# Fitting a nanobody to a DUF4325 domain

How can a binder cover greasy side chains when charged groups lie right beside them? Our site, on a DUF4325 domain-containing protein from Bacteroidota, mixes leucine, isoleucine and tryptophan with aspartate, glutamate and lysine. Burying nonpolar surface is generally favorable, but a charge that loses its water needs a new partner.

Here is the target: MDKIIVKVKDFTEYPDARYIEHDSSSGEEFYYNYVKPNFERAINENKQLVVDLDDTAGYASSFLDEAFGNLVYDFSFDIIKLRLQIISNQEPDWIKLILDDIIYIWKEKKEKGLPRKEI

Our binder, a 118-residue nanobody, starts as: QVQLVESGGGLVQAGGSLRLSCAASGSTFSDYSMGWYRQAPGKQRDFLAVIIPSGSTGYADSVKGRFTISRDNAKNTAYLQMNSLKVEDTAVYYCAADRLGSPDSEYWGQGTQVTVSS

Modelled complex:
Amino acid sequence: MDKIIVKVKDFTEYPDARYIEHDSSSGEEFYYNYVKPNFERAINENKQLVVDLDDTAGYASSFLDEAFGNLVYDFSFDIIKLRLQIISNQEPDWIKLILDDIIYIWKEKKEKGLPRKEI
Amino acid sequence: QVQLVESGGGLVQAGGSLRLSCAASGSTFSDYSMGWYRQAPGKQRDFLAVIIPSGSTGYADSVKGRFTISRDNAKNTAYLQMNSLKVEDTAVYYCAADRLGSPDSEYWGQGTQVTVSS
Repeated sequence: MDKIIVKVKDFTEYPDARYIEHDSSSGEEFYYNYVKPNFERAINENKQLVVDLDDTAGYASSFLDEAFGNLVYDFSFDIIKLRLQIISNQEPDWIKLILDDIIYIWKEKKEKGLPRKEI
Repeated sequence: QVQLVESGGGLVQAGGSLRLSCAASGSTFSDYSMGWYRQAPGKQRDFLAVIIPSGSTGYADSVKGRFTISRDNAKNTAYLQMNSLKVEDTAVYYCAADRLGSPDSEYWGQGTQVTVSS
């Protein structure tokens, strides 16, 4: 299966939650400008989206939460499981955090009828 | 609601070590990701380290190998062990807590001063 590759380091070397409030290198910006449009493209072109986390200064959990959890509100859980791949060779625990924790927490949130953001 | 209080800051000579604590009060500490940040005067706040509920950790390159984050869920406390301190590590150090799936549940401590003298 062909792949679309997005590298977090090409967006920011410093993916942390603090920069959501001070610049555009936030998880929210990464989702809407990189993850979402490329995931839509991957679906339309019958490809996988591969997001590569290697070679950054580390990850705030809030960055990862926002960057990937939003997928659950815009796409079905089954298509996310089929078409999303995470590479994190330097710190493999980010893969587990995204795929085993974040995606499931947001799935549960959506199933409860909760809004994506609190108003 | 979660309240966070940092402690353990102070004056230390270059090459020395210091251990910071972040005591949390409020509900389920074990569900929170805990992070450490610092801010020197006139600079932006920098990410240093994070520990997620599963116990996995991540570090900024500038501190990797020198700093270690840990947590003790029984004591509702996160720690930052800082070794081989340098003058450029001088800053106010903050802990933060964030709950996955709850974007408006980020909490911050008031900070503790760390000063590294040459």

Numbering runs sequentially along each chain, with no antibody scheme. All structures and binding effects here are computed predictions, and none has been measured in a laboratory. Each variant is built on, and compared with, the best design so far, which we call the template.

## The three CDR loops against the target's helices

How does Leu100Pro in the binder's CDR3 look for binding? Very poor: predicted binding deteriorates sharply. The leucine rests against the target's Ser61, Asp65, Ile102 and Ile105, whereas the proline variant has no reliable placement. Proline reaches less far and constrains the backbone, and either could spoil the fit.

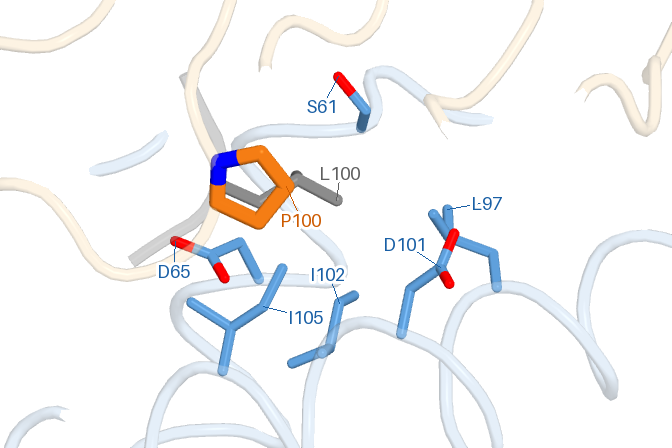
Leu100Pro, with the old side chain gray, the new one orange, and target residues including Asp65, Ile102 and Ile105 blue. Throughout, dashed lines are the polar contacts of just the one model drawn; the text counts only contacts that most of the models share.

What change in predicted affinity results from Gly58Arg in CDR2? It falls. The binder's glycine only grazes the target's Glu91 and Trp94, while arginine lies against both. Added contact does not explain a loss, though confining a long, charged side chain may cost more than it returns.

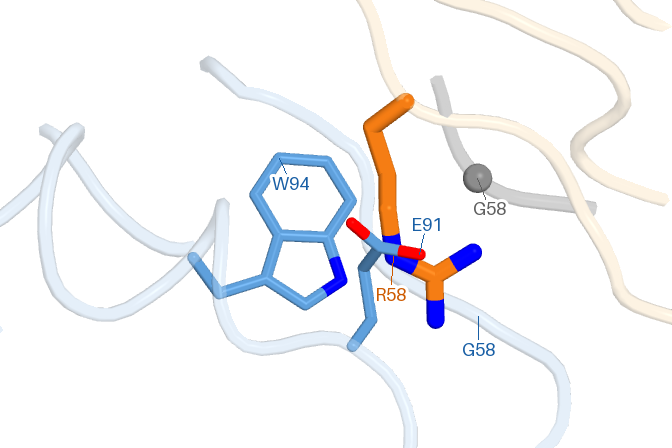
Gly58Arg beside the target's own Gly58, Glu91 and Trp94.

How would you characterize the outcome of Ser33Asp in CDR1? Modelled binding is impaired. The serine makes a hydrogen bond to the target's Ser61, and with aspartate the complex cannot be placed confidently. Perhaps a charge is harder to accommodate here than a neutral hydroxyl.

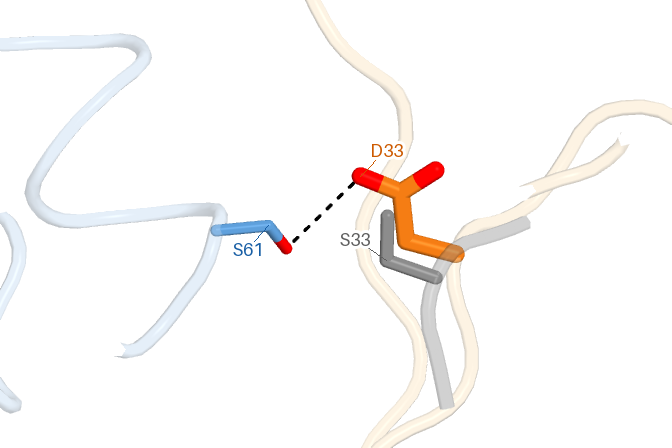
Ser33Asp next to the target's Ser61.

What happens when the binder carries Leu100Phe? Binding is predicted to deteriorate greatly. Leucine's fit against the target's Ile102 and Ile105 gives way to an uncertain arrangement. Both side chains are hydrophobic, so the difficulty probably lies in the size and shape of the ring.

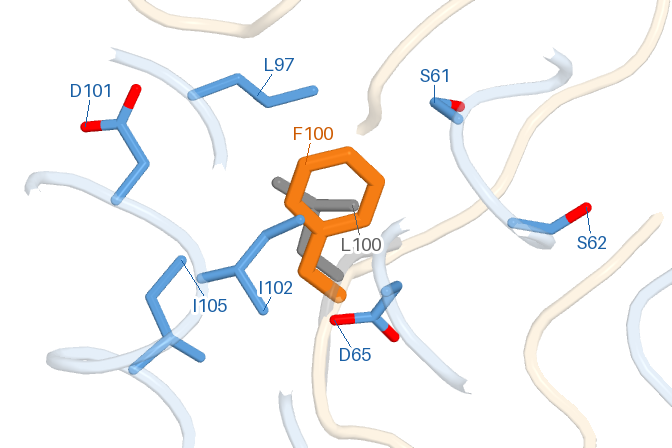
Leu100Phe among target residues including Ser61, Asp65, Ile102 and Ile105.

Moving one residue along, how does Gly101Leu look? Very poor, with far weaker predicted binding. The glycine's backbone forms hydrogen bonds to the target's Asp65 and Lys109, but no dependable complex emerges with leucine. Where the backbone comes so close, a side chain this large may not fit.

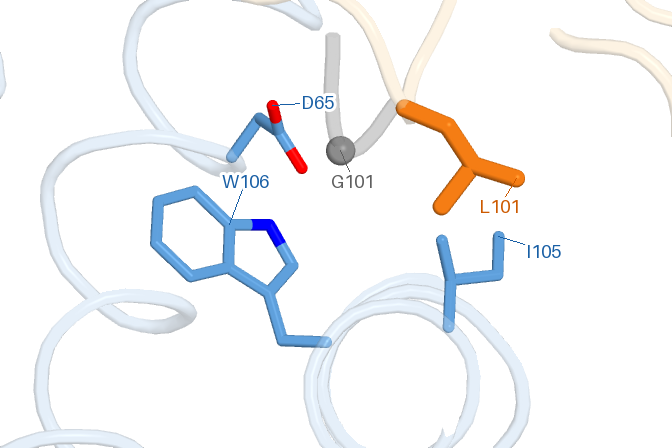
Gly101Leu laid onto the template's pose, near the target's Asp65, Ile105 and Trp106.

Which way does predicted affinity move with Val50Ile in CDR2? It falls steeply. The valine sits against the target's Trp94, and adding just one carbon leaves the binder's position in doubt. That suggests the packing is already snug.

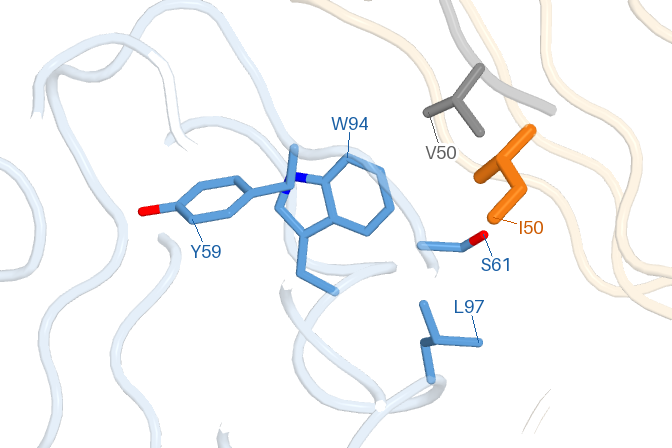
Val50Ile with the target's Tyr59, Ser61, Trp94 and Leu97.

What outcome would you assign to Leu100His? Severely impaired binding, by prediction. The variant finds no convincing orientation on the target. A polar ring is plausibly a poor substitute for leucine's branched hydrocarbon against the target's Ile102 and Ile105. The starting design is still our template.

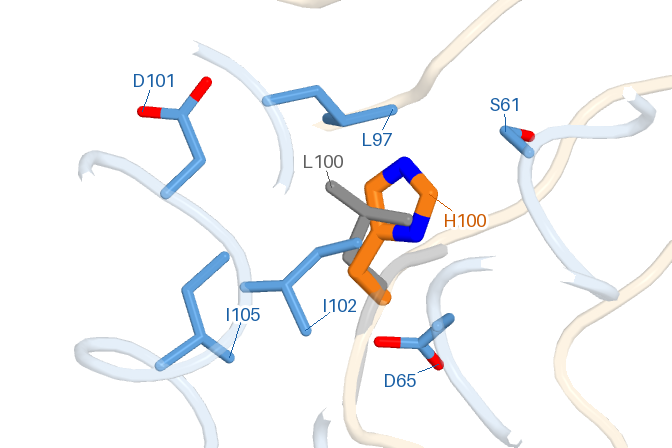
Leu100His near target residues including Asp65, Ile102 and Ile105.

## CDR3 and CDR1 around the target's Ser61 and Asp65

What happens to binding when CDR3 carries Arg99Lys? It is predicted to improve, and this variant becomes the template. Arginine only brushes the target's Asp65; lysine keeps the positive charge and lightly touches both Asp65 and the target's Arg18. Elsewhere, the binder's framework Lys64 gains a hydrogen bond to the backbone of the target's Gln90. The benefit may therefore be indirect, through how the whole nanobody sits.

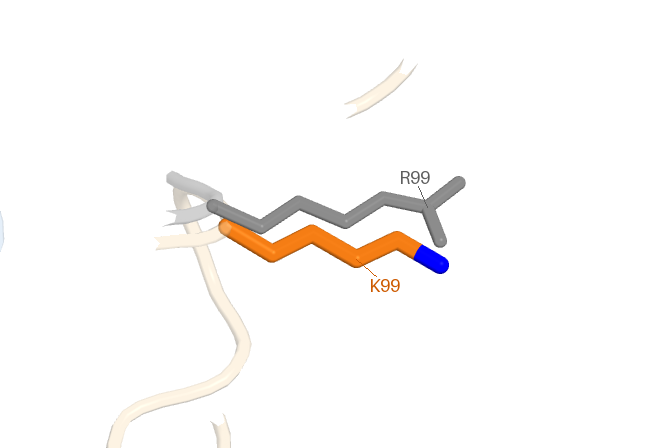
Arg99Lys, with no target residue close enough to draw.

On this template, how does Leu100Ser look? Very poor: computed binding drops a long way. Leucine here lies against the target's Asp65, Ile102 and Ile105, and the serine variant yields no trustworthy complex. Small, polar serine presumably cannot cover the two isoleucines.

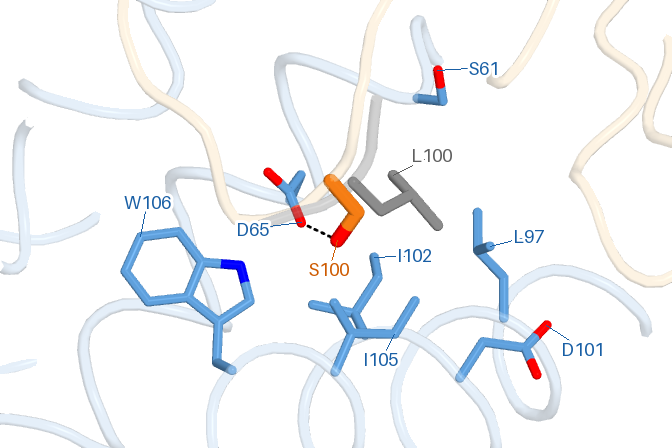
Leu100Ser facing target residues including Asp65, Ile102, Ile105 and Trp106.

What does Ser33Ala do to predicted affinity? It lowers it. In this template the serine only skims the target's Ser61, and alanine does the same, so the contacts leave the loss unexplained. The hydroxyl may be useful even without a steady hydrogen bond.

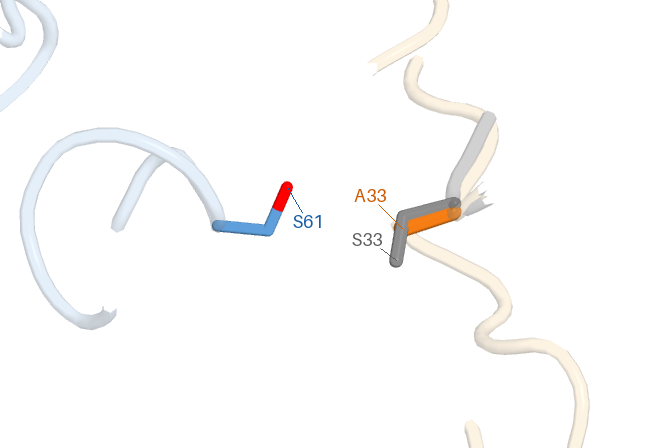
Ser33Ala beside the target's Ser61.

And how would you describe the outcome of Ser33Lys? Predicted binding is badly impaired. Serine's light touch on the target's Ser61 is replaced by a complex too uncertain to interpret. Lysine brings both length and charge to what may be a cramped spot.

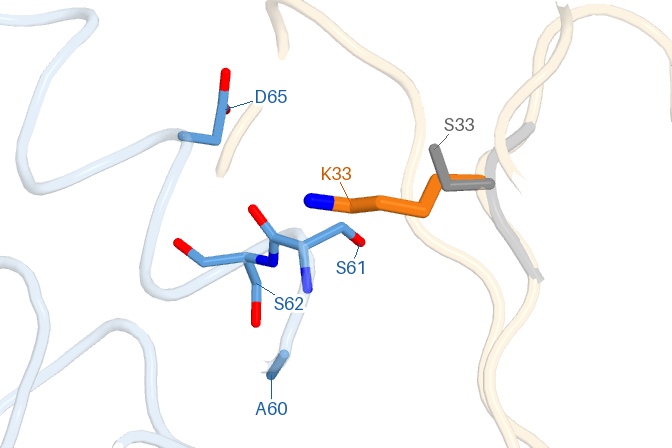
Ser33Lys laid onto the template's pose, with the target's Ala60, Ser61, Ser62 and Asp65.

What happens with Ser33Asp now that the binder has Lys99? Binding is again expected to deteriorate. This time aspartate turns serine's faint contact with the target's Ser61 into a hydrogen bond, but the binder's Asp98 loses its packing against the target's Ser62. A new bond need not be a net gain, perhaps because a carboxylate must shed water to make it.

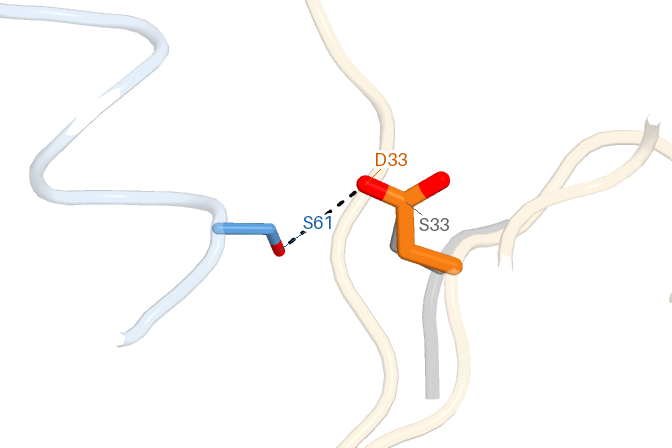
Ser33Asp shown with Ser61 of the target.

How does Lys99Asn look for binding? Poor: modelled binding weakens, so Lys99 stays. Lysine's glancing contacts with the target's Arg18 and Asp65 disappear, and asparagine finds no consistent partner. The binder's Ser33 regains its hydrogen bond to the target's Ser61, but its Leu100 no longer presses on the target's Ile102. Position 99 may thus matter through the way it positions its neighbor.

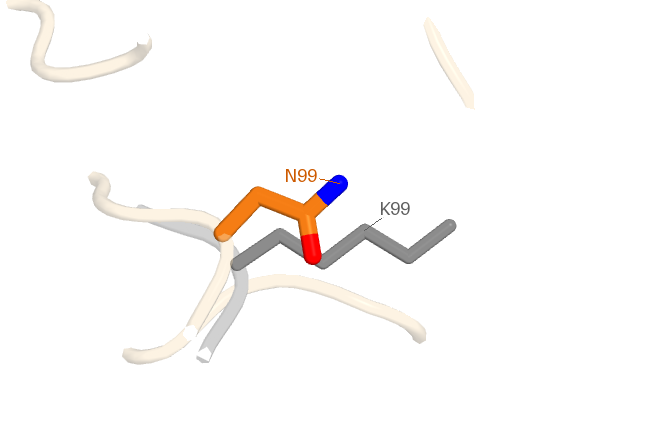
Lys99Asn, with no target residue near enough to appear.

## CDR2 and CDR1 near the target's Leu97

How does predicted affinity respond to Gly58Arg on the Lys99 template? It falls. Where glycine grazes the target's Glu91 and Trp94, arginine now lies against the target's Asp93, hydrogen-bonds to that residue's backbone and forms a salt bridge with the target's Asp101.

But look at the binder's framework: Phe47 loses its packing on the target's Ala60, Lys64 loses its bond to the target's Gln90, and Asp61 comes near the target's Glu91, a like charge. Arginine seems to gain its partners at the expense of the wider interface.

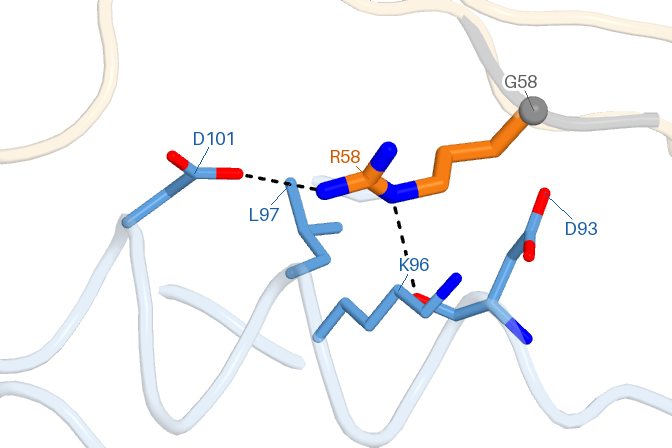
Gly58Arg, with the old binder laid onto the new pose, near the target's Asp93, Lys96, Leu97 and Asp101.

How would you characterize Ser33Leu? Strongly impaired binding is predicted. Serine sits just within reach of the target's Ser61, while the leucine variant has no credible placement. Since leucine and lysine both do more harm than alanine or aspartate, bulk is probably the larger problem here.

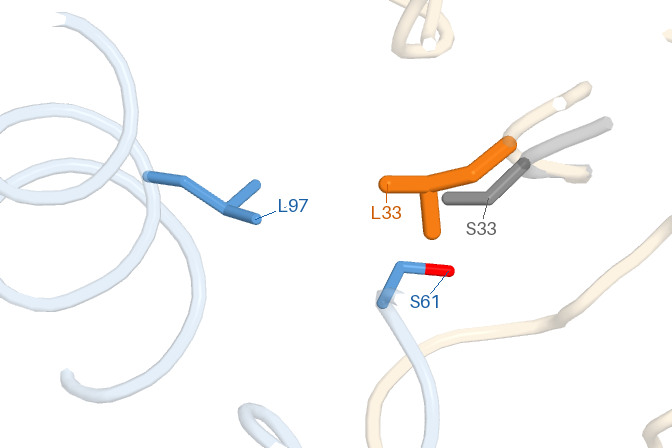
Ser33Leu with the target's Ser61 and Leu97.

What happens when CDR2 carries Ser56Thr? Binding is expected to improve, and Thr56 joins Lys99 in the template. Serine scarcely reaches the target's Lys96, whereas threonine nestles against the target's Leu97 and hydrogen-bonds to its Asp101. A methyl group and a hydroxyl on one side chain suit such a mixed surface. That apparently outweighs the lost packing between the binder's Tyr37 and the target's Ala60.

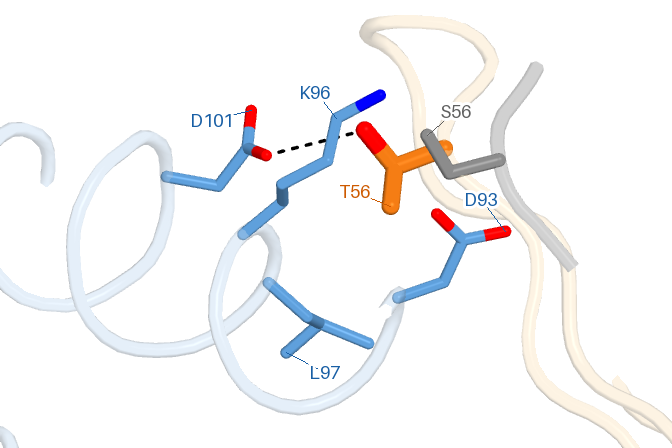
Ser56Thr beside the target's Asp93, Lys96, Leu97 and Asp101.

## The tip of CDR3

How does Gly101Ala look for binding? Promising: predicted binding improves, and the template takes on Ala101 too. Alanine keeps glycine's backbone hydrogen bonds to the target's Asp65 and Lys109 and adds packing against its Ile105 and Trp106. We can infer a space that holds a methyl group but not the leucine tried earlier.

Other binder residues adjust as well. Thr56 meets the target's Lys96, Lys99 gains a backbone hydrogen bond to the target's Arg18, and Asp98 is no longer close to the negative charge of the target's Asp65. Meanwhile, the binder's Leu100 and Pro103 give up packing on the target's Ser61 and Tyr19, respectively.

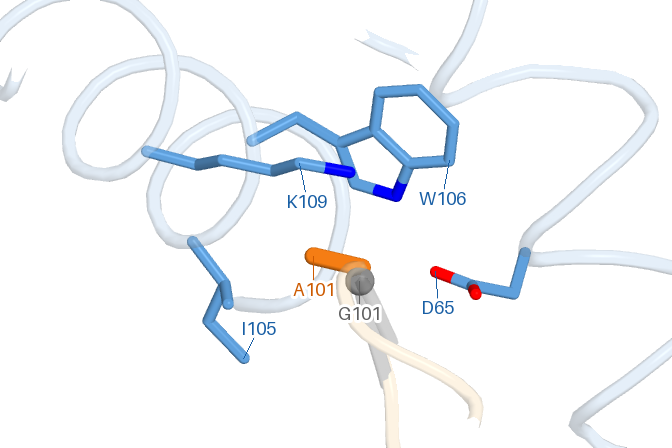
Gly101Ala with the target's Asp65, Ile105, Trp106 and Lys109.

What change in predicted affinity follows Ser102Lys? It declines. Serine's slight contact with the target's Lys109 is exchanged for equally slight ones with its Asp65 and Glu118, with no salt bridge. The binder also loses the backbone bond from Lys99 to the target's Arg18 and the packing of Ala101 against the target's Ile105. The longer side chain probably unsettles the loop for little return.

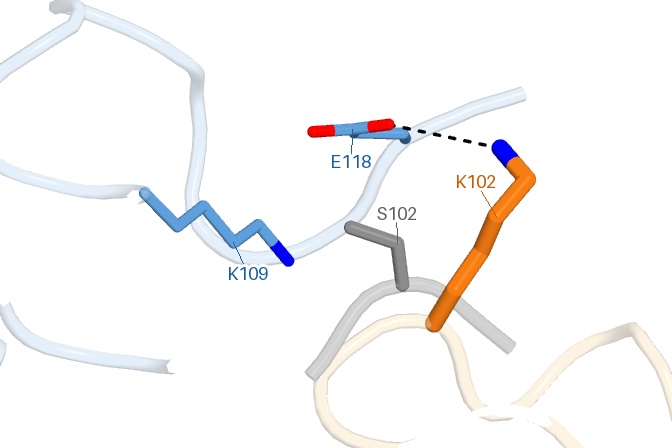
Ser102Lys near the target's Lys109 and Glu118.

What is the outcome of Leu100Phe with Thr56, Lys99 and Ala101 in place? Predicted binding is impaired, so leucine stays. The ring keeps leucine's contacts with the target's Asp65, Ile102 and Ile105 and also reaches its Ser61 and Leu97. Yet the binder's Thr56 loses its packing on the target's Lys96 and Leu97 and its hydrogen bond to the target's Asp101. Making room for the ring appears to displace CDR2.

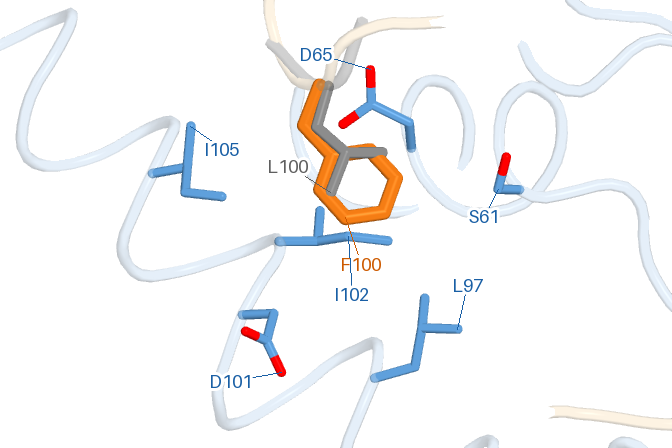
Leu100Phe among the target's Ser61, Asp65, Leu97, Asp101, Ile102 and Ile105.

## The whole interface

The best design overall is Ser56Thr + Arg99Lys + Gly101Ala. Its predicted binding is far better than that of the starting nanobody, and its interface is modelled with confidence.

Its sequence is: QVQLVESGGGLVQAGGSLRLSCAASGSTFSDYSMGWYRQAPGKQRDFLAVIIPSGTTGYADSVKGRFTISRDNAKNTAYLQMNSLKVEDTAVYYCAADKLASPDSEYWGQGTQVTVSS

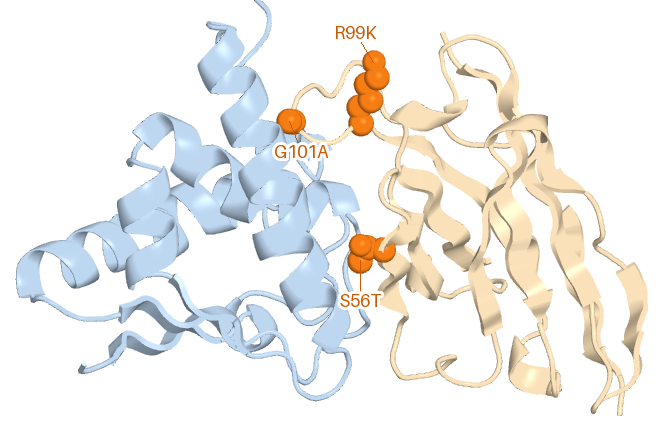
The whole final complex, with the target pale blue, the binder pale orange, and the side chains of Ser56Thr + Arg99Lys + Gly101Ala as orange spheres.

So what does this target want from a binder? In CDR3, the predictions favor leucine at position 100, against the target's Ile102 and Ile105. They favor alanine at 101, with its backbone bonded to the target's Asp65 and Lys109 and its methyl against the target's Ile105 and Trp106. Lysine is preferred to arginine or asparagine at binder position 99, next to the salt bridge from Asp98 to the target's Arg18.

In CDR2, they favor threonine at 56, which serves both the target's Leu97 and its Asp101, along with valine at 50 against the target's Trp94, and glycine over arginine at 58. In CDR1, small, neutral serine does best at 33. The final model also places the binder's Phe47 against the target's Tyr59 and Trp94, its Ile52 and Ser54 at the target's Asp101, and its Lys64 in a salt bridge with the target's Glu91, although no variant tests those positions.

The predictions argue against bulky side chains at binder positions 33 and 101, isoleucine at 50, rings or serine at 100, and new charges at 33, 58 or 102. They favor small, conservative mutations that meet this mixed surface while preserving the main contacts of the neighboring loops.